The target is a ryanodine receptor Ryr domain-containing protein from Desulfonema ishimotonii: MKKITVEQAARSFHQHLKAFRESLGDYTLPDWEETTKHNREMGVRFVRYTLANQSITPESHHEKWVANMAKRGWRHGNERNPDKKTHPCMVPWEDLPYHEQAKTVLMIATVNILRPMICDDEEDDEGATAEGGAEEPQSPRPNGNYNSLGRMNVKHMYVTNFM

The starting binder is a nanobody (VHH) of 119 residues: QVQLVESGGGLVQAGGSLRLSCAASGSTISDYVMGWYRQAPGKQRELVAAIGFAGKTHYADSVKGRFTISRDNAKNTVYLQMNSLKPGDTAVYYCNLNPGDYFGLGDYWGQGTQVTVSS

Modelled complex:
Amino acid sequence: MKKITVEQAARSFHQHLKAFRESLGDYTLPDWEETTKHNREMGVRFVRYTLANQSITPESHHEKWVANMAKRGWRHGNERNPDKKTHPCMVPWEDLPYHEQAKTVLMIATVNILRPMICDDEEDDEGATAEGGAEEPQSPRPNGNYNSLGRMNVKHMYVTNFM
Amino acid sequence: QVQLVESGGGLVQAGGSLRLSCAASGSTISDYVMGWYRQAPGKQRELVAAIGFAGKTHYADSVKGRFTISRDNAKNTVYLQMNSLKPGDTAVYYCNLNPGDYFGLGDYWGQGTQVTVSS
């Protein structure tokens, strides 16, 4: 079976998610090669988390993301507002709009399909304790501004995880 | 607090040109994917143009070849140059800043600027 790296798996779900978002009129996710270093690292962390947690479901992933955001002081609000730390997706899974549920379903499904092909010998997993894409727009993050742990002041984040 | 202020809208005859500007404060635009959206009466808001961190652009099919998005990070401003305007381009135009991440909800939006194209 042909092997791929964790980064190649992350690129795959990123490009699939991009295509899905564009089908809904959302062109705000750049190509993998054009996005920030921070966002690529979050994608790699998502793959590693999903590989390590074989029983993960879209619902359980969402619940963990909500919990991690809450630990960082975020709460539900109708608009994403980093100053107030509100995010519209901080709701129970069953209250999440279907198209938002579908994003998580797609990301996990892509990793699970690729799972037999993924090689574990990548070693950039410092602090793979948790943080996911939705993140909070922490500080603005030009490429190269990450600390050596691959995250922008996200020690508070899930750590663990995808963010 | 991030704030976006659009300007440059107005009334123009078909075939004319306008340049929209969106000045940001409270954060640097270099950390965001920038976009212009429009909403005509009775229609849903639609993407017009987007520009990524490295300057790669995307345009709606209806505006390709006529509109150009650009960003000036030093002035913290994004622009939409609109040429060969048609009455169908009449809409409120909104500037958008998005962190370009996996959960793209919760963008920053401007209040909008009206563009009206007369026949």

Residues are numbered sequentially along each chain, not by an antibody scheme. The site combines helices and loops. At the start, binder V33, L47, F53, K56 and H58 meet the target loop from Y27 to D31. In the binder's CDR3, Y102 sits among target residues including F13, L17 and M107, while L105 rests against target P88, C89 and E100. All structures and outcomes here come from a structure prediction model, and real binding may differ.

## Variant 1: G52L, D101E, F103L and L105R

Combining G52L in CDR2 with D101E, F103L and L105R in CDR3 gives a variant that is more likely to bind, by the model. The binder shifts, and its R105 forms a salt bridge with target E100, lies against target W65, H87 and C89, and makes backbone hydrogen bonds to target R80 and H87.

Binder L52 reaches target P30, which glycine did not. Binder L103 meets target W65 and bonds through its backbone to target K103, whereas the phenylalanine only grazed the surface. Binder E101 keeps the backbone bond to target R21. No single swap can take the credit, and all four enter the working design.

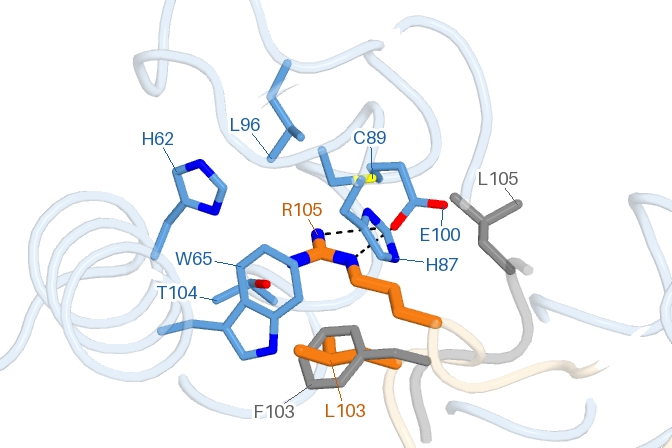
L105R and F103L near target W65, H87, C89 and E100, with old side chains gray, new ones orange and target residues blue. In every panel, a dashed line is a polar contact in that particular model; the description keeps to bonds found in a majority of the models.

## Variant 2: A54K

The CDR2 swap A54K is superior by the score and is carried forward. Alanine had no stable partner, but the longer lysine lies along target E34 and hydrogen-bonds to the backbone of target E33. A positive charge probably suits this acidic patch, although the binder moves and its K56 loses a salt bridge to target E34.

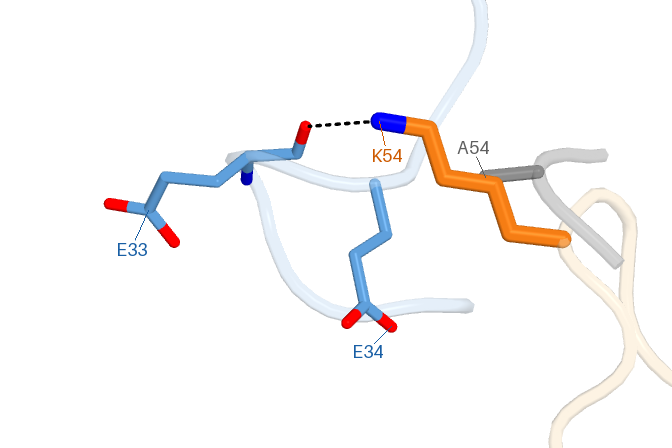
A54K beside target E33 and E34.

## Variant 3: E101R, G104S, G106A and Y108W

Together, the CDR3 swaps E101R, G104S, G106A and Y108W are far inferior to the working design by the score. Binder R101 and W108 retain the earlier contacts, S104 finds no lasting partner, and A106 touches target R80. Elsewhere, binder K54 and L103 lose their hydrogen bonds, and binder R105 leaves target W65. The harm may therefore be indirect, and it cannot be assigned to one swap.

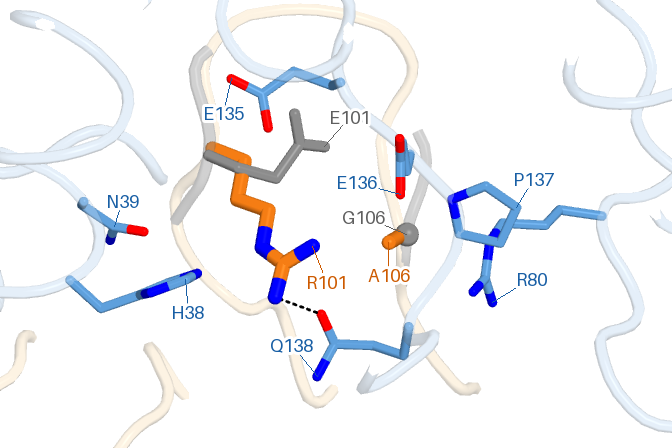
E101R and G106A with target H38, N39 and R80.

## Variant 4: R105A

With R105A in CDR3, the nanobody is far less likely to bind, by the model, and cannot be placed reliably. Alanine has neither the charge to pair with target E100 nor the length to span target W65, H87 and C89. This suggests that the arginine anchors the loop.

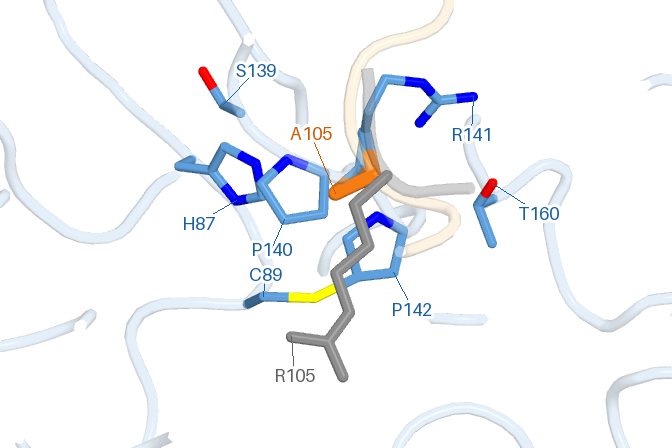
R105A with target H87, C89 and S139 to P142.

## Variant 5: G104E

G104E in CDR3 is much inferior by the score. Glycine only brushed target R21 and K103, while glutamate contacts target N147 and S148 in a shifted pose. Binder F53 loses target T35, and binder K54 releases target E33 and E34. Accommodating the side chain may pull CDR2 out of place.

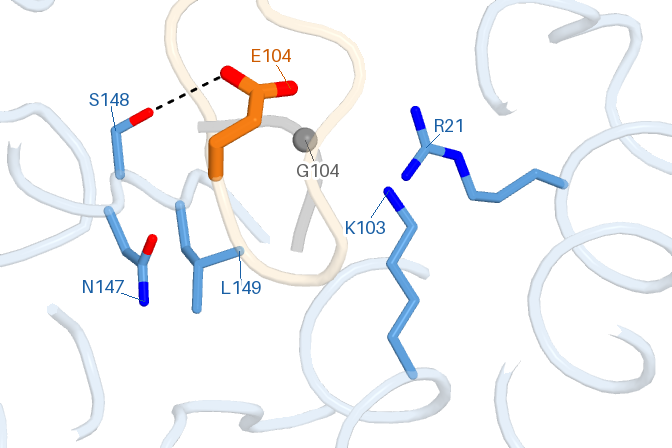
G104E among target R21, K103, N147 and S148.

## Variant 6: N98L, Y102M, L103K and G106W

The model rates the CDR3 combination N98L, Y102M, L103K and G106W as far less likely to bind, and it finds no dependable pose. Binder Y102 had filled a largely hydrophobic pocket and hydrogen-bonded to target H14. Losing that ring could matter, as could replacing a glycine near target R80 with bulky tryptophan, but the effects are not separable.

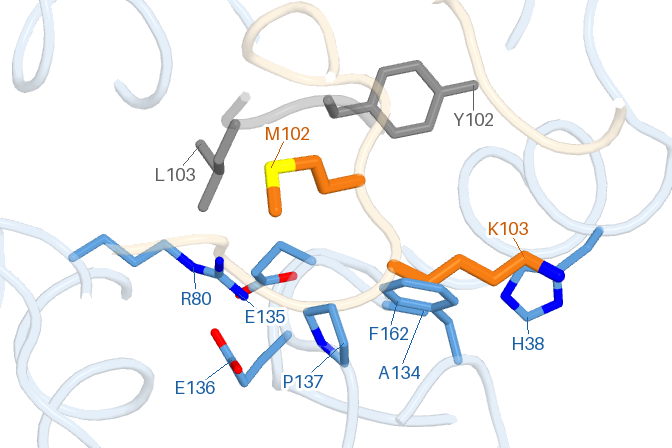
Y102M and L103K laid onto the earlier design's pose, with target H38, R80 and F162.

## Variant 7: L52K, P99V, E101D and R105S

L52K in CDR2, joined by P99V, E101D and R105S in CDR3, is far inferior by the score. The binder's placement becomes uncertain. Serine removes the charge that paired with target E100, a plausible cause given R105A. Lysine also puts a charge where leucine met the nonpolar ring of target P30, so the cost may be shared.

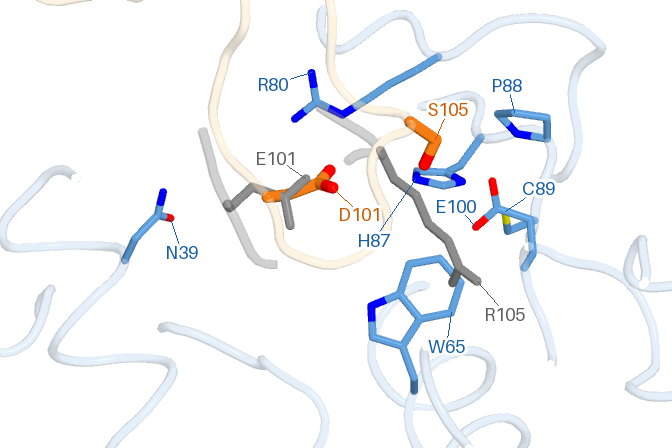
R105S and E101D with target N39, W65, R80 and E100.

## Variant 8: K54H

K54H in CDR2 leaves the nanobody less likely to bind, by the model. Histidine still touches target E34 but loses the hydrogen bond to the backbone of target E33, perhaps because it is shorter and mostly uncharged. The pose shifts and binder K56 regains its salt bridge with target E34, without making up the difference.

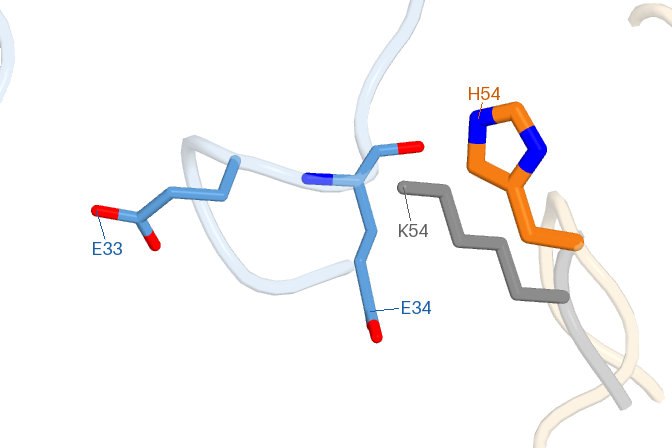
K54H next to target E33 and E34.

## Variant 9: G100R

By the score, the CDR3 swap G100R is far inferior. Glycine made a backbone hydrogen bond to target N39, and with arginine no trustworthy pose emerges. The loop may pass too close to the target for a large side chain, or it may need glycine's backbone freedom.

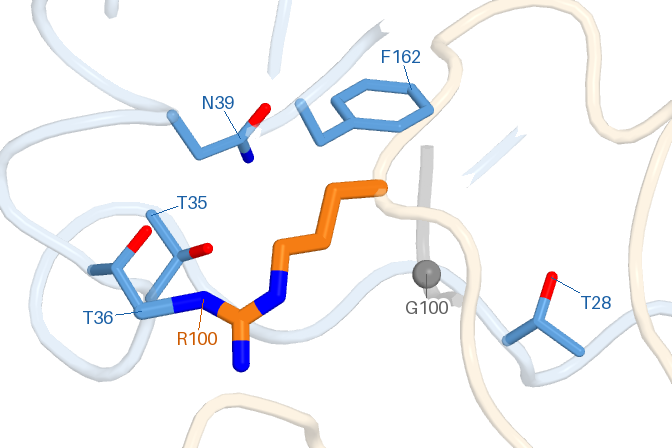
G100R with target T28, T35, T36 and N39.

## Variant 10: R105F

The R105F variant is less likely to bind, by the model. Phenylalanine settles against target P88, C89 and E100, as the starting leucine did, without arginine's salt bridge or backbone bonds. The binder shifts, and its K54 and P99 also lose hydrogen bonds. Nonpolar bulk appears to replace only part of what arginine supplies.

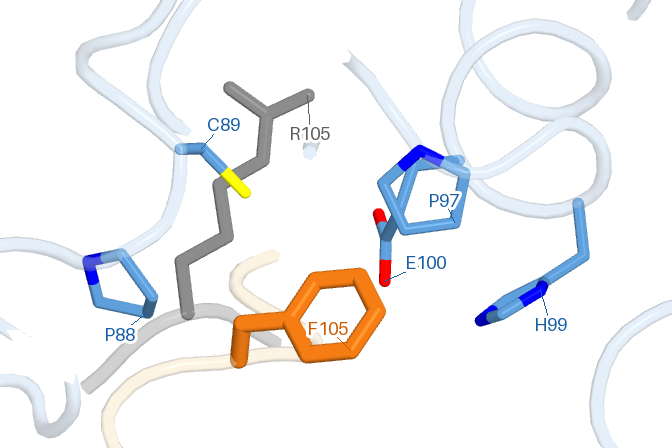
R105F, with the old binder laid onto the new pose, near target P88, C89 and E100.

## Variant 11: L52F

L52F in CDR2 is superior by the score and joins the working design. Leucine touched target P30, and phenylalanine extends that contact to target T28, probably because its flat ring covers more of the loop. The gain comes even though binder N98 stops packing against target T28, and binder Y102 loses its hydrogen bond to target H14 and its contact with target L29.

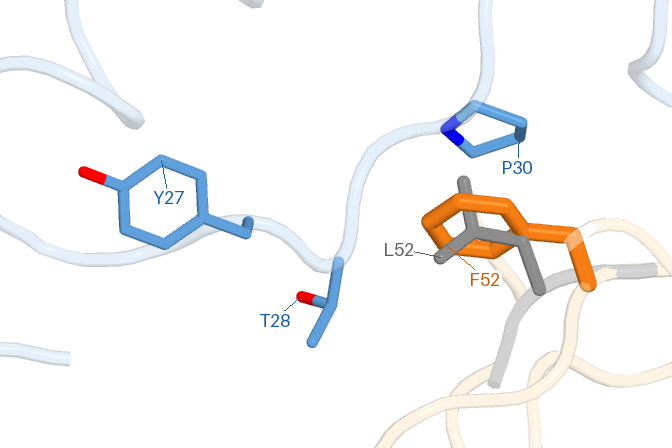
L52F beside target Y27, T28 and P30.

## Variant 12: Y108E

Y108E, at the end of CDR3, makes binding less likely, by the model. The swap exchanges tyrosine's contact with target P82 for a salt bridge with target R80. A charge pair must compete with water, so it may be worth less here than an aromatic ring against proline.

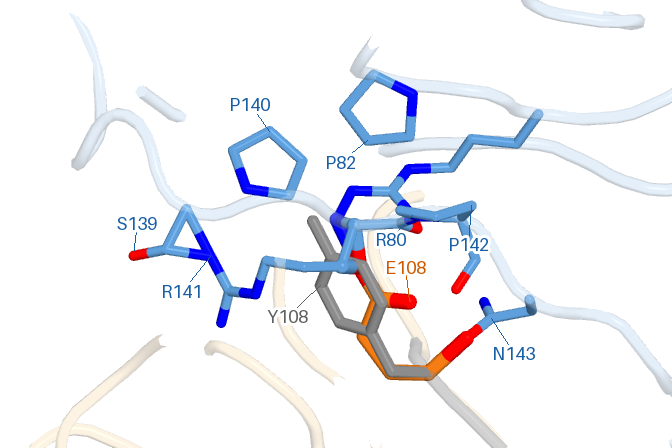
Y108E, with the old binder laid onto the new pose, near target R80 and P82.

## Variant 13: F53Y

The CDR2 swap F53Y is far inferior by the score. Tyrosine keeps target T35 and T36 but loses target P30. Binder F52 also leaves target T28, and binder P99 loses its backbone bond to target N39. The added hydroxyl may disturb a close fit, and the restored bond from binder Y102 to target H14 does not compensate.

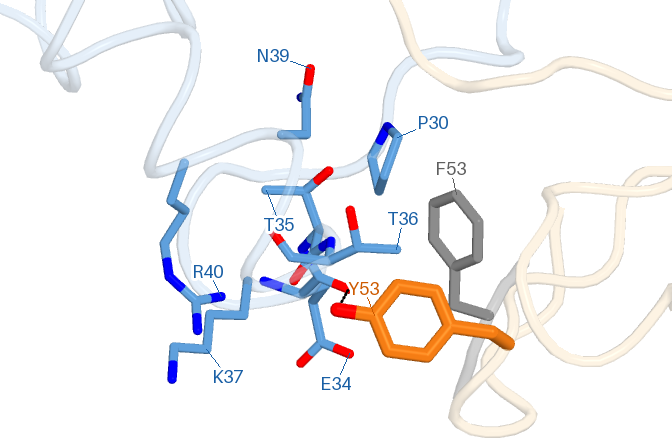
F53Y among target P30, T35, T36 and N39.

## Variant 14: F53M, P99L, G100R and R105Y

With F53M in CDR2 and P99L, G100R and R105Y in CDR3, binding is far less likely, by the model. No reliable arrangement is found. The swaps remove the ring against target P30, T35 and T36 and the charge facing target E100. G100R had a similar outcome alone and may be sufficient here.

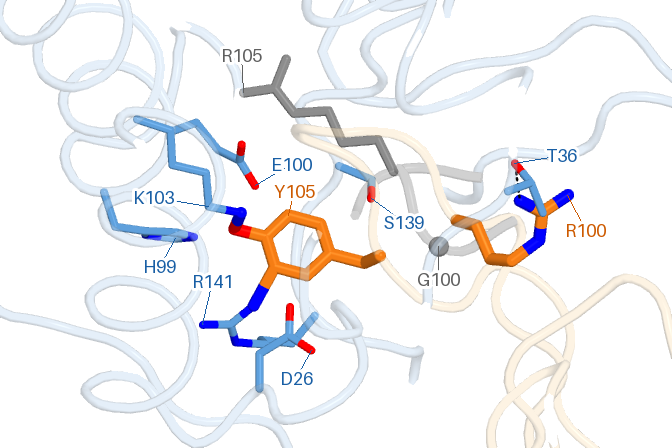
R105Y and G100R with target D26, T36, E100 and K103.

## Variant 15: R105P

R105P is much inferior by the score and leaves the pose unresolved. Proline cannot form the salt bridge with target E100. It also constrains the backbone and lacks an amide hydrogen, which could disrupt the backbone bonds to target R80 and H87.

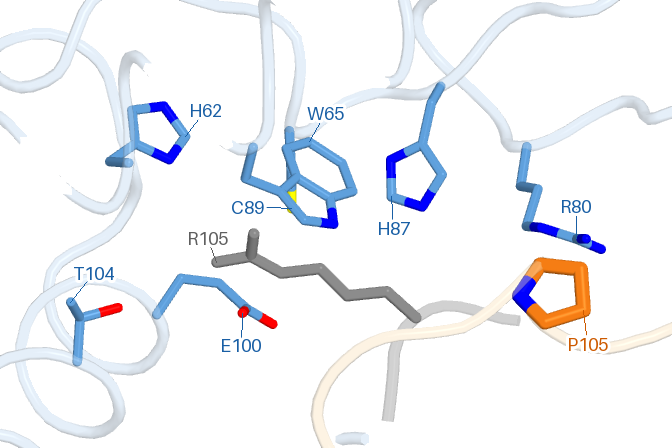
R105P laid onto the earlier design's pose, with target W65, R80, H87 and E100.

## Variant 16: P99S

The CDR3 swap P99S is about as likely to bind as the working design, by the model, and is not retained. Serine preserves the backbone hydrogen bond to target N39, although binder N98 loses its bond to target T28. The proline ring itself seems dispensable.

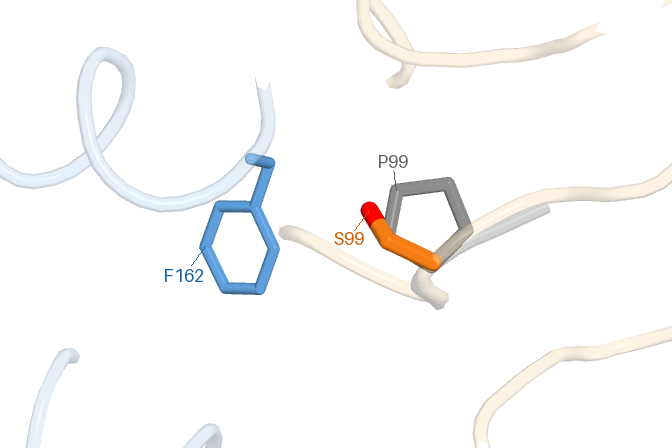
P99S with target F162.

## Variant 17: D107Q

D107Q in CDR3 is far inferior by the score. Aspartate made a backbone hydrogen bond to target R80, whereas glutamine holds no persistent contact. As the pose shifts, binder V33, F53 and P99 lose contacts with target P30, T35 and N39, respectively. Because the bond to R80 used the backbone, aspartate may act indirectly, through loop shape or charge.

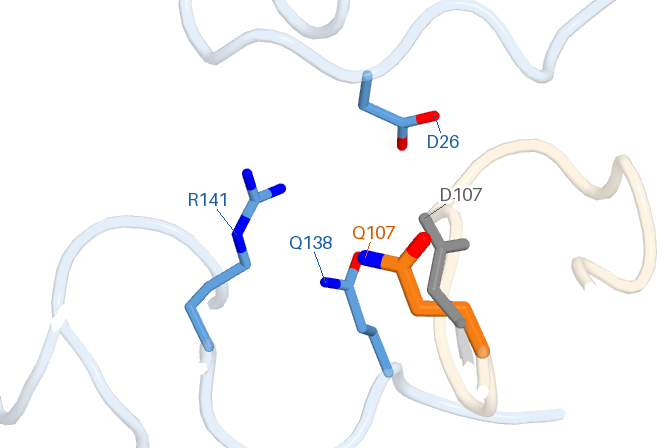
D107Q, with the old binder laid onto the new pose, alongside target D26, Q138 and R141.

## The final design

The best design is variant 11, which carries G52F, A54K, D101E, F103L and L105R relative to the start. It is far superior to the start by the score, and its interface is predicted with moderate confidence.

Its sequence is: QVQLVESGGGLVQAGGSLRLSCAASGSTISDYVMGWYRQAPGKQRELVAAIFFKGKTHYADSVKGRFTISRDNAKNTVYLQMNSLKPGDTAVYYCNLNPGEYLGRGDYWGQGTQVTVSS

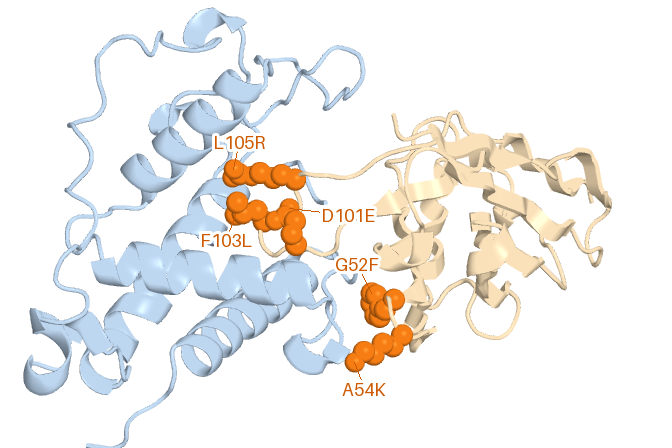
The final complex, with the target pale blue, the binder pale orange and the side chains that differ from the start as orange spheres.

## What the predictions favor

In the binder's CDR2, the predictions favor phenylalanines at 52 and 53 around target P30, and lysine at 54 beside acidic target E33 and E34. Even related residues fare worse, as with tyrosine at 53 and histidine at 54.

In CDR3, they favor arginine at 105, which combines packing against target W65, H87 and C89 with a charge for target E100. Aspartate is preferred to glutamine at binder position 107, and tyrosine to glutamate at 108. Binder Y102 and L103 supply hydrophobic contact with the target's helices, although neither is tested alone. Binder residues 99 to 101 bond through their backbones, and 99 tolerates serine.

The predictions argue against large charged replacements for binder G100 and G104, and against alanine or proline at 105. They also disfavor swaps that gain a local contact while loosening the hold of CDR2 or the backbone bonds of CDR3.